# Design review: a minibinder against bacterial DNA polymerase III

The starting design is a 94-residue minibinder that lays three strands and a helix against bacterial DNA polymerase III, of which the target sequence may be a single domain.

Target: MEVNDIVLFDHQLLLNRSNNIDYKEGIIKSTISLMNFLKKNDLLIGIDPFNEDGSIKENIVIRKSNVTDEGFQLFVKPVNNWWNALDRGTPPEKVTILENGLKKILAAKK

Starting design: QELPKDDKIEALEYVYVRPNDEGKPKSIAFAFRYKDGKRVYSWVDSAKDFEELLSSLSEENRKKVIEALEKVLKEMADMTYEEFLKLLAEKDNQ

Predicted complex (target, then binder):
């Protein structure tokens, strides 16, 4: 096992928290939004969360080594803030929190 | 909470910690891998859940769980293990 093997996201872990169908559908929708955001912004390294047909892979695991430094910073706080907003009723398709978080991260690099 | 069977455990693959808006742990889970390759996820929602998990484990596996948790708490929640234990105890009383 890697010394610095930190897992940032595991699709199956989240799905296995509840057998409720509405919950699982919510996890699938939010995972699609998150993976699209990460891929669109070139934050992923050595991993593609989508199948050839464009659907998400069932066994997505994002490790610290699978993201850029900016991607890791996004997971530390903005992704967590986004998840909390979803729990309060924000639609999973709304990624404004992630967009704003990435803007702040990129601005801080200067 | 699903408790892992200690004699089946091959590895603790990772610990999942997600803080709330105040930086305190909201969601905590342990991902175990069994010798046959199956994964078991133990979600911890209370101090009682965590005490039951630790009690189900051998001394060796308990130490690995605590060490892994300490690392993830520091990196993802900016929190020490002692702060986490205090926080869980406070949640059970509220």
């Amino acid at each position: 096992m890697e010394v610095n093997d930190i897992v940032l996201f595991d699709h199956q872990l989240l799905l296995n928290r509840s057998n409720n169908i509405d919950y699982k559908e919510g996890i699938i929708k939010s995972t699609i939004s998150l993976m699209n955001f990460l891929k669109k912004n070139d934050l992923l390294i050595g991993i593609d969360p989508f199948n050839e047909d464009g659907s998400i892979k069932e066994n997505i695991v994002i490790r610290k080594s699978n993201v850029t430094d900016e991607g890791f910073q996004l997971f530390v706080k903005p992704v967590n803030n986004w998840w909390n907003a979803l729990d309060r009723g924000t639609p999973p398709e709304k990624v404004t929190i992630l967009e704003n978080g990435l803007k702040k991260i990129l601005a801080a690099k200067k | 909470q699903e408790l892992p069977k200690d004699d089946k455990i091959e590895a603790l693959e990772y610990v999942y910690v997600r803080p709330n808006d105040e930086g305190k742990p909201k969601s905590i889970a342990f991902a175990f891998r069994y010798k046959d390759g199956k994964r078991v996820y133990s979600w911890v929602d209370s101090a009682k859940d965590f005490e039951e998990l630790l009690s189900s484990l051998s001394e060796e596996n308990r130490k690995k769980v605590i060490e892994a948790l300490e690392k993830v708490l520091k990196e993802m929640a900016d929190m020490t293990y002692e702060e986490f234990l205090k926080l869980l105890a406070e949640k059970d009383n509220q």

The binder's Tyr14, Tyr16, Ala29, Tyr41 and Trp43 gather around Leu13 on a target helix. Salt bridges ring this patch: binder Arg39 pairs with target Asp10, Asp45 with target Arg17, Asp21 with target Arg88, and Arg18 and Lys26 with target Asp87. From the binder's second helix, Met76 reaches target Leu8 and Val76.

All structures and binding changes here are computed, and none has been checked by experiment.

## 1. Methionine 76 to leucine

This mutation in the binder's second helix is predicted to boost binding and is carried forward. Leucine keeps the contacts with target Leu8 and Val76 and adds Phe72, suggesting that a branched side chain fits this hydrophobic patch more snugly.

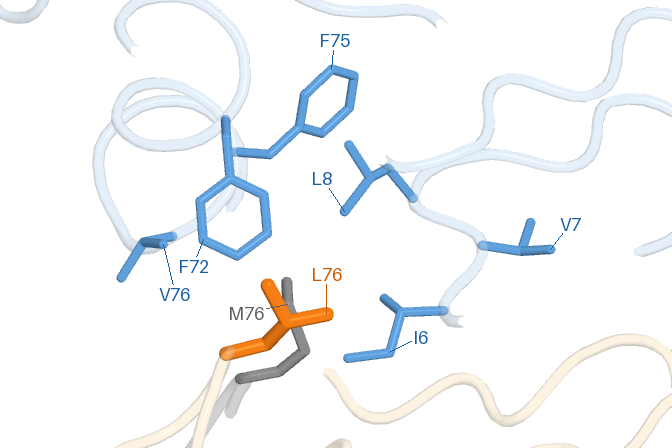
Methionine 76 (gray) to leucine (orange), with target residues including Leu8, Phe72 and Val76 in blue. Dashes in these pictures mark polar contacts in a single prediction; the description keeps to bonds found in a majority of the models.

## 2. Tryptophan 43 to phenylalanine

The mutant scores far below the best design so far. On the third strand, the smaller ring still meets target Leu13 and Arg17 but trades Leu14 for polar Asn16, probably leaving hydrophobic surface less well covered.

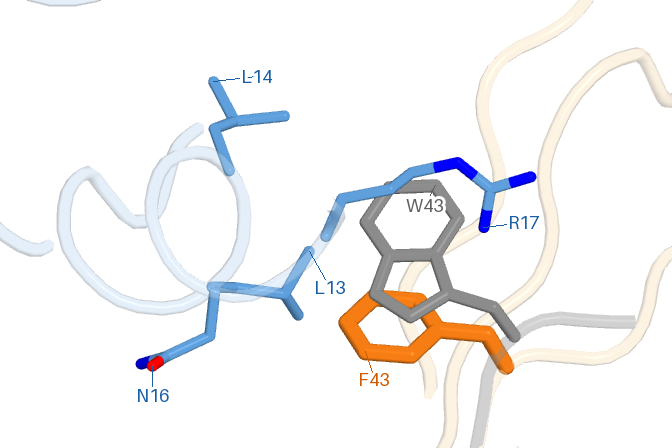
Tryptophan 43 to phenylalanine, beside target Leu13, Leu14, Asn16 and Arg17.

## 3. Asparagine 61 to phenylalanine

This mutant is expected to be a weaker binder. Asn61, on the binder's second helix, rests against target Met1, whereas phenylalanine finds no lasting partner. Binder residues 9 to 11 also lose their hold on the target's first two residues.

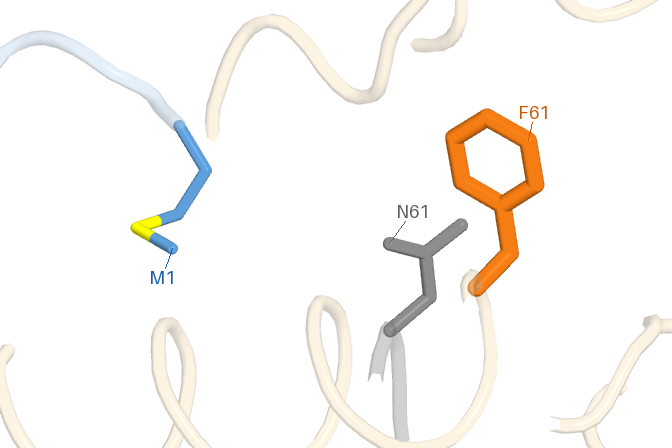
Asparagine 61 to phenylalanine, near target Met1.

## 4. Tyrosine 16 to phenylalanine

Removing this first-strand hydroxyl is predicted to diminish binding sharply. Both rings touch target Leu13 and Leu14, so their own contacts do not explain the drop. Nearby, the backbone of binder Pro19 loses its hydrogen bond to target Asn84.

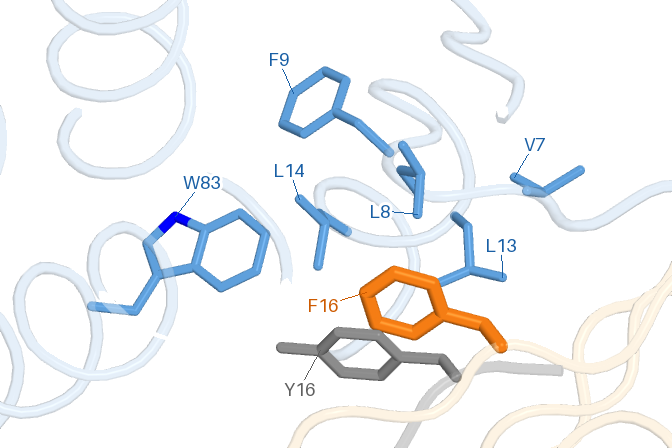
Tyrosine 16 to phenylalanine, with target Leu8, Leu13, Leu14 and Trp83.

## 5. Alanine 29 to glycine

The mutant scores above the best design so far, and Gly29 joins Leu76 in the binder. This second-strand position now only grazes target Leu13, while binder Trp43 gains a hydrogen bond to that leucine's backbone. Losing the methyl group may let the target helix settle against the sheet.

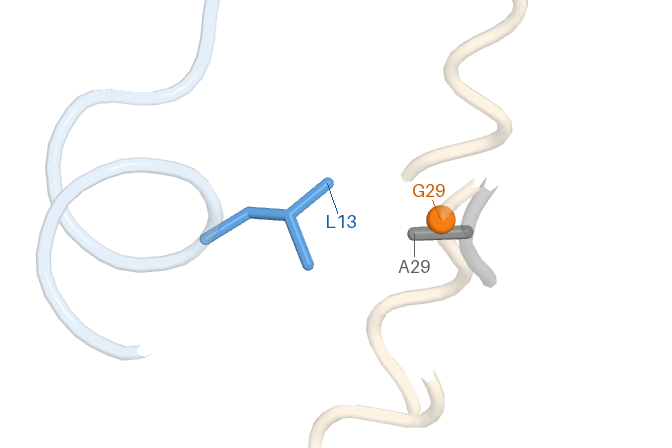
Alanine 29 to glycine, facing target Leu13.

## 6. Serine 27 to tryptophan

By the model, this mutant is much less likely to bind. The second-strand serine's hydrogen bond to target Arg17 gives way to packing against Leu13, Leu14 and Arg17. Binder Trp43 already covers those residues, so the two tryptophans may crowd each other.

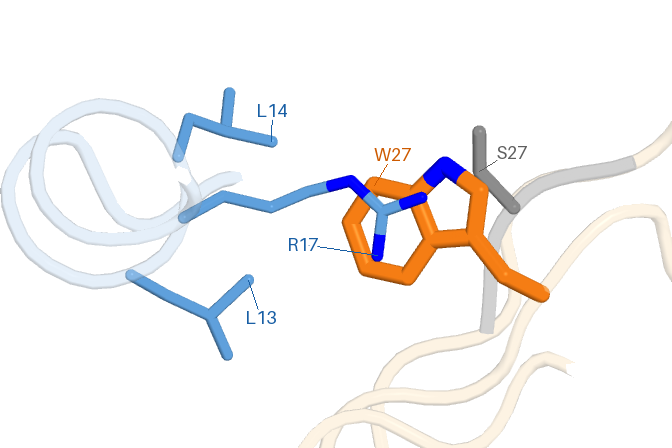
Serine 27 to tryptophan, beside target Leu13, Leu14 and Arg17.

## 7. Tryptophan 43 to phenylalanine, with Gly29 present

The mutation again scores far below the best design so far. As before, the ring exchanges target Leu14 for Asn16. Lacking an indole nitrogen, it also cannot keep the hydrogen bond to the backbone of target Leu13.

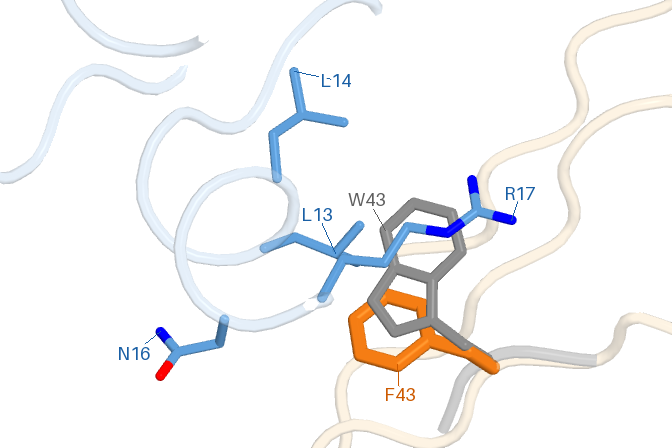
Tryptophan 43 to phenylalanine, among target Leu13, Leu14, Asn16 and Arg17.

## 8. Tyrosine 14 to aspartate, lysine 26 to arginine, tyrosine 41 to methionine

Together these are expected to make a much weaker binder. Binder Tyr14 spans target residues 7 to 10 and Leu13; aspartate packs only against Val7 and, despite a salt bridge to target Arg63, sits near the like charge of Asp10. Binder Met41 loses target Gln12, while Arg26 preserves the bridge to target Asp87. Lost aromatic packing is a plausible cause, but no mutation is isolated.

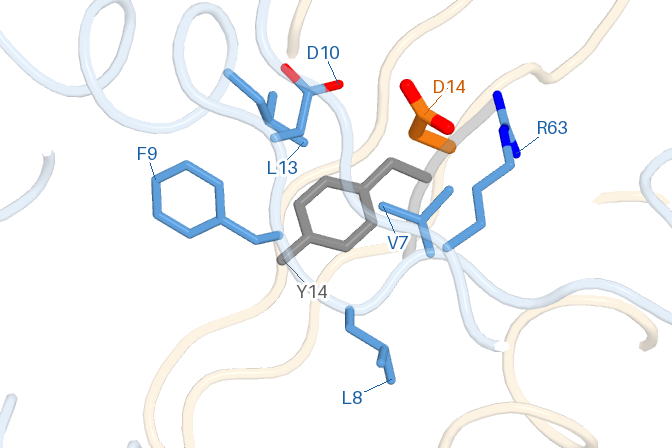
Tyrosine 14 to aspartate, with target Val7, Asp10, Leu13 and Arg63.

## 9. Glycine 29 to tyrosine

This mutation is predicted to diminish binding greatly, and the binder can no longer be placed reliably on the target. Since glycine also outscores alanine, there is probably little room opposite target Leu13.

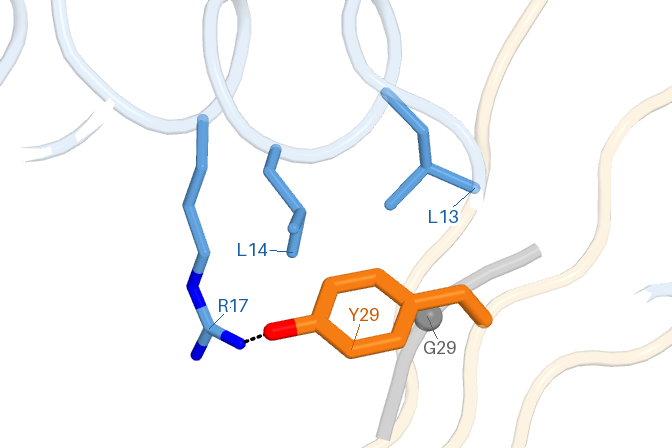
Glycine 29 to tyrosine, with target Leu13, Leu14 and Arg17.

## 10. Tyrosine 14 to phenylalanine, phenylalanine 30 to methionine, phenylalanine 32 to valine

The mutant scores far below the best design so far. Binder Phe14 loses the hydrogen bond to target Leu8's backbone and merely brushes the target's N-terminal loop. On the second strand, position 30 still only skims target Leu13, and Val32 lets go of target Met1. Binder Tyr16 also leaves target Leu13 and Leu14, suggesting a wider shift that cannot be assigned to one mutation.

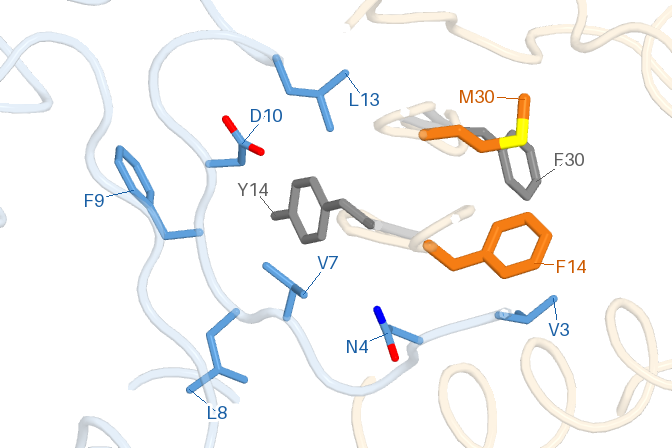
Tyrosine 14 to phenylalanine and phenylalanine 30 to methionine, with target Val7, Leu8 and Leu13.

## 11. Arginine 33 to lysine, arginine 39 to glutamate, leucine 76 to alanine

This combination is far less likely to bind, by the model. No dependable arrangement emerges, leaving only the old contacts as clues. Binder Glu39 could repel target Asp10, which arginine paired with, and Ala76 may be too short to reach target Leu8, Phe72 and Val76.

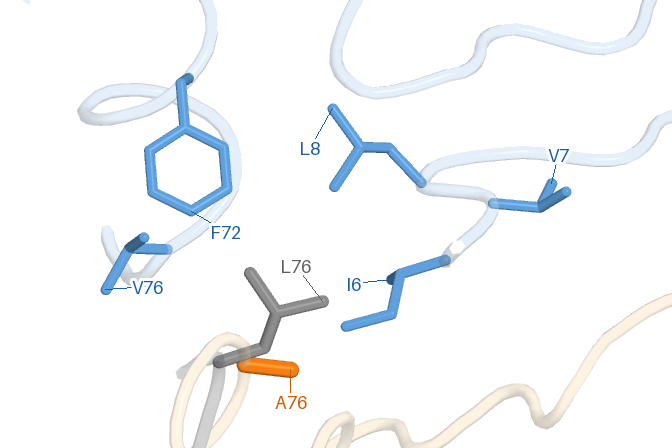
Leucine 76 to alanine, with target Leu8, Phe72 and Val76.

## 12. Aspartate 21 to glutamine

A much weaker binder is expected from this loop mutation. Aspartate forms a salt bridge with target Arg88, whereas neutral glutamine hardly reaches Arg88 or Asn84, so the charge appears to matter.

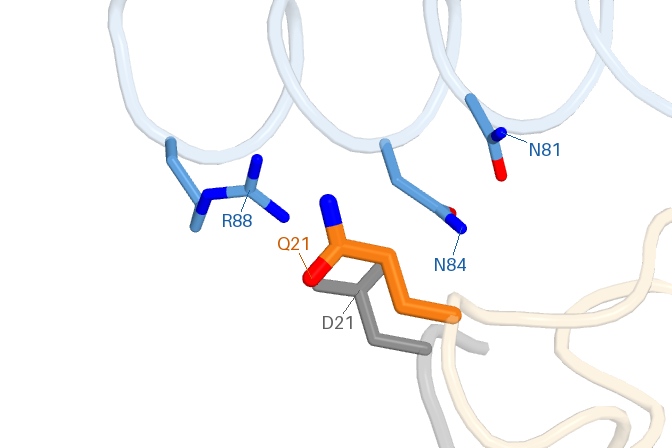
Aspartate 21 to glutamine, near target Asn81, Asn84 and Arg88.

## 13. Proline 19 to leucine, serine 27 to tryptophan, tryptophan 43 to phenylalanine

These mutations are predicted to boost binding, and all three are carried forward. On the first strand, Leu19 keeps the backbone hydrogen bond to target Asn84 and adds both a backbone bond and packing with Asn80. Binder Trp27 covers target Leu13, Leu14 and Arg17, while Phe43 meets target Leu13, Asn16 and Arg17.

Separately, the two aromatic mutations score very poorly. Together, the smaller Phe43 may make room for Trp27, which takes over the contact with target Leu14, although their contribution is not separated from Leu19's. Binder residues 9 to 11 release the target's N-terminus here too, so those contacts seem dispensable.

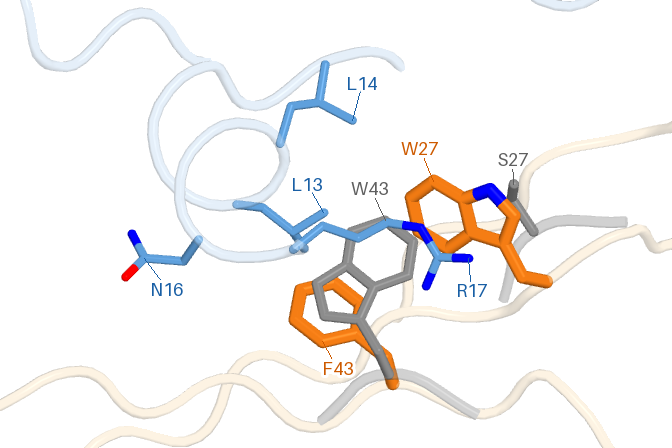
Tryptophan 43 to phenylalanine and serine 27 to tryptophan, with target Leu13, Leu14, Asn16 and Arg17.

## 14. Leucine 12 to phenylalanine

The mutant scores about level with the best design so far and is not kept. Binder Leu12, on the first strand, makes only glancing contact with target Val3, and phenylalanine makes none that persists, as befits a peripheral position.

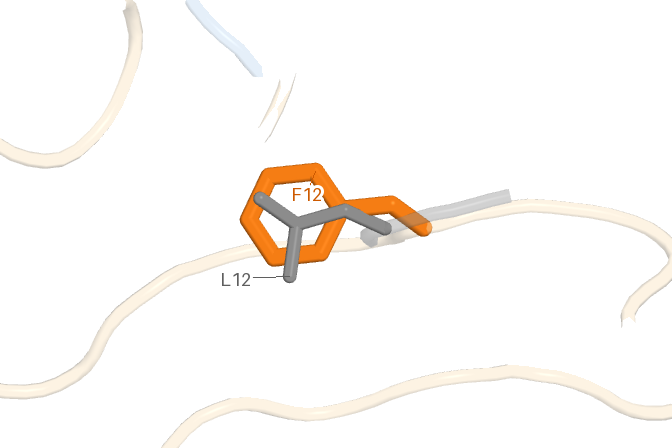
Leucine 12 to phenylalanine, with no target residue near enough to draw.

## 15. Leucine 19 to alanine

This mutation is predicted to diminish binding. The backbone hydrogen bonds to target Asn80 and Asn84 survive, but packing against Asn80 disappears, suggesting that the leucine side chain itself contributes.

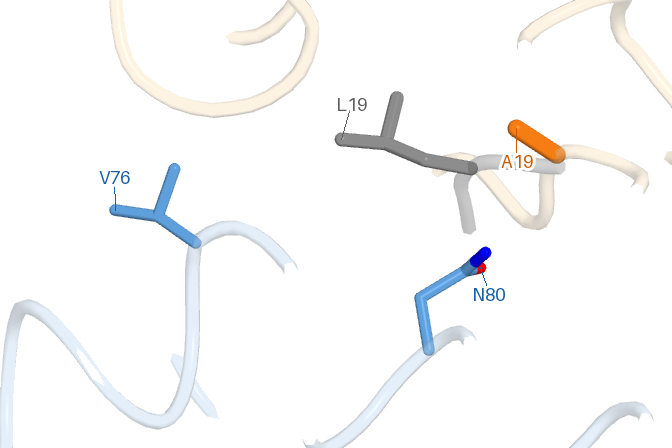
Leucine 19 to alanine, near target Val76 and Asn80.

## 16. Leucine 19, lysine 26 and tyrosine 41, each to asparagine

By the model, this mutant is much less likely to bind. Binder Asn19 keeps its backbone bonds but stops packing against target Asn80. Position 26 loses its links to target Asn84 and Asp87, and position 41, formerly lying across target Gln12, Leu13 and Asn16, scarcely reaches Leu13. Any of these losses could contribute.

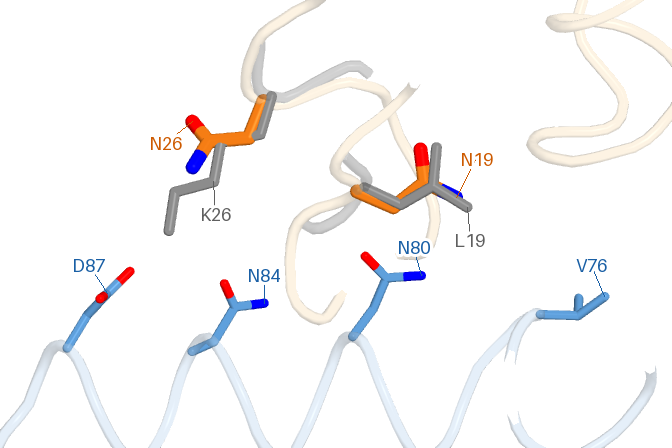
Leucine 19 and lysine 26 to asparagine, with target Asn80, Asn84 and Asp87.

## 17. Phenylalanine 43 to isoleucine

The mutant is expected to be a far weaker binder. Isoleucine retains target Leu13 and Arg17 but loses Asn16. A flat ring probably spans this helix face better than a short, branched chain.

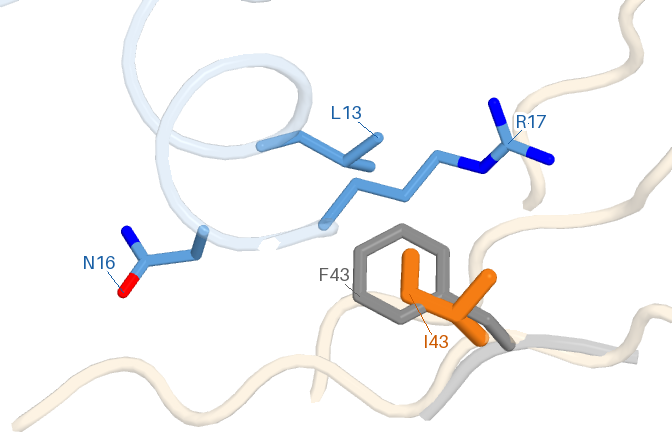
Phenylalanine 43 to isoleucine, beside target Leu13, Asn16 and Arg17.

## 18. Tyrosine 16 to phenylalanine, with Trp27 present

The mutant scores below the best design so far. Phenylalanine keeps target Leu8, Leu13 and Leu14 and even adds Trp83, so the contacts again leave the preference for tyrosine unexplained.

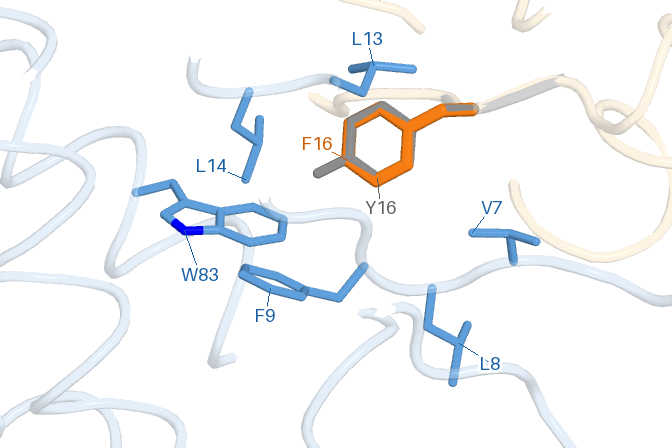
Tyrosine 16 to phenylalanine, among target Leu8, Leu13, Leu14 and Trp83.

## The final design and what the target wants

The best design overall is mutant 13, which scores far above the start and carries Leu19, Trp27, Gly29, Phe43 and Leu76.

Final design: QELPKDDKIEALEYVYVRLNDEGKPKWIGFAFRYKDGKRVYSFVDSAKDFEELLSSLSEENRKKVIEALEKVLKELADMTYEEFLKLLAEKDNQ

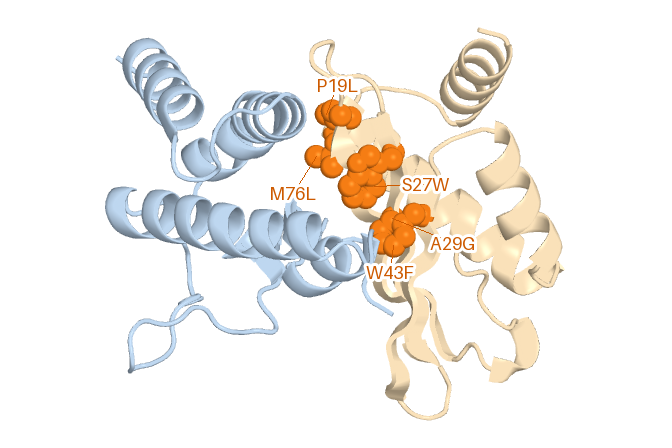
The final complex, with the target pale blue, the binder pale orange and side chains that differ from the start as orange spheres.

The predictions favor an aromatic surface around target Leu13, Leu14 and Arg17. On the binder, that means tyrosine at 16 and probably at 14 and 41, though those two are changed only in combinations. Glycine is preferred at 29. Positions 27 and 43 are best chosen together: tryptophan with phenylalanine, as in the final design, or serine with tryptophan, as at the start.

Around that core, the predictions favor binder leucines at 76, against target Phe72, and at 19, against target Asn80. They also favor complementary charges: aspartate at 21 for target Arg88 and, on less direct evidence, positive side chains at 26 and 39 for target Asp87 and Asp10.

They disfavor bulk at binder position 29, tryptophan at both 27 and 43 or at neither, and loss of the ring at 43, the hydroxyl at 16 or the charge at 21. Phenylalanine at 12 or 61, near the target's N-terminus, brings no predicted gain.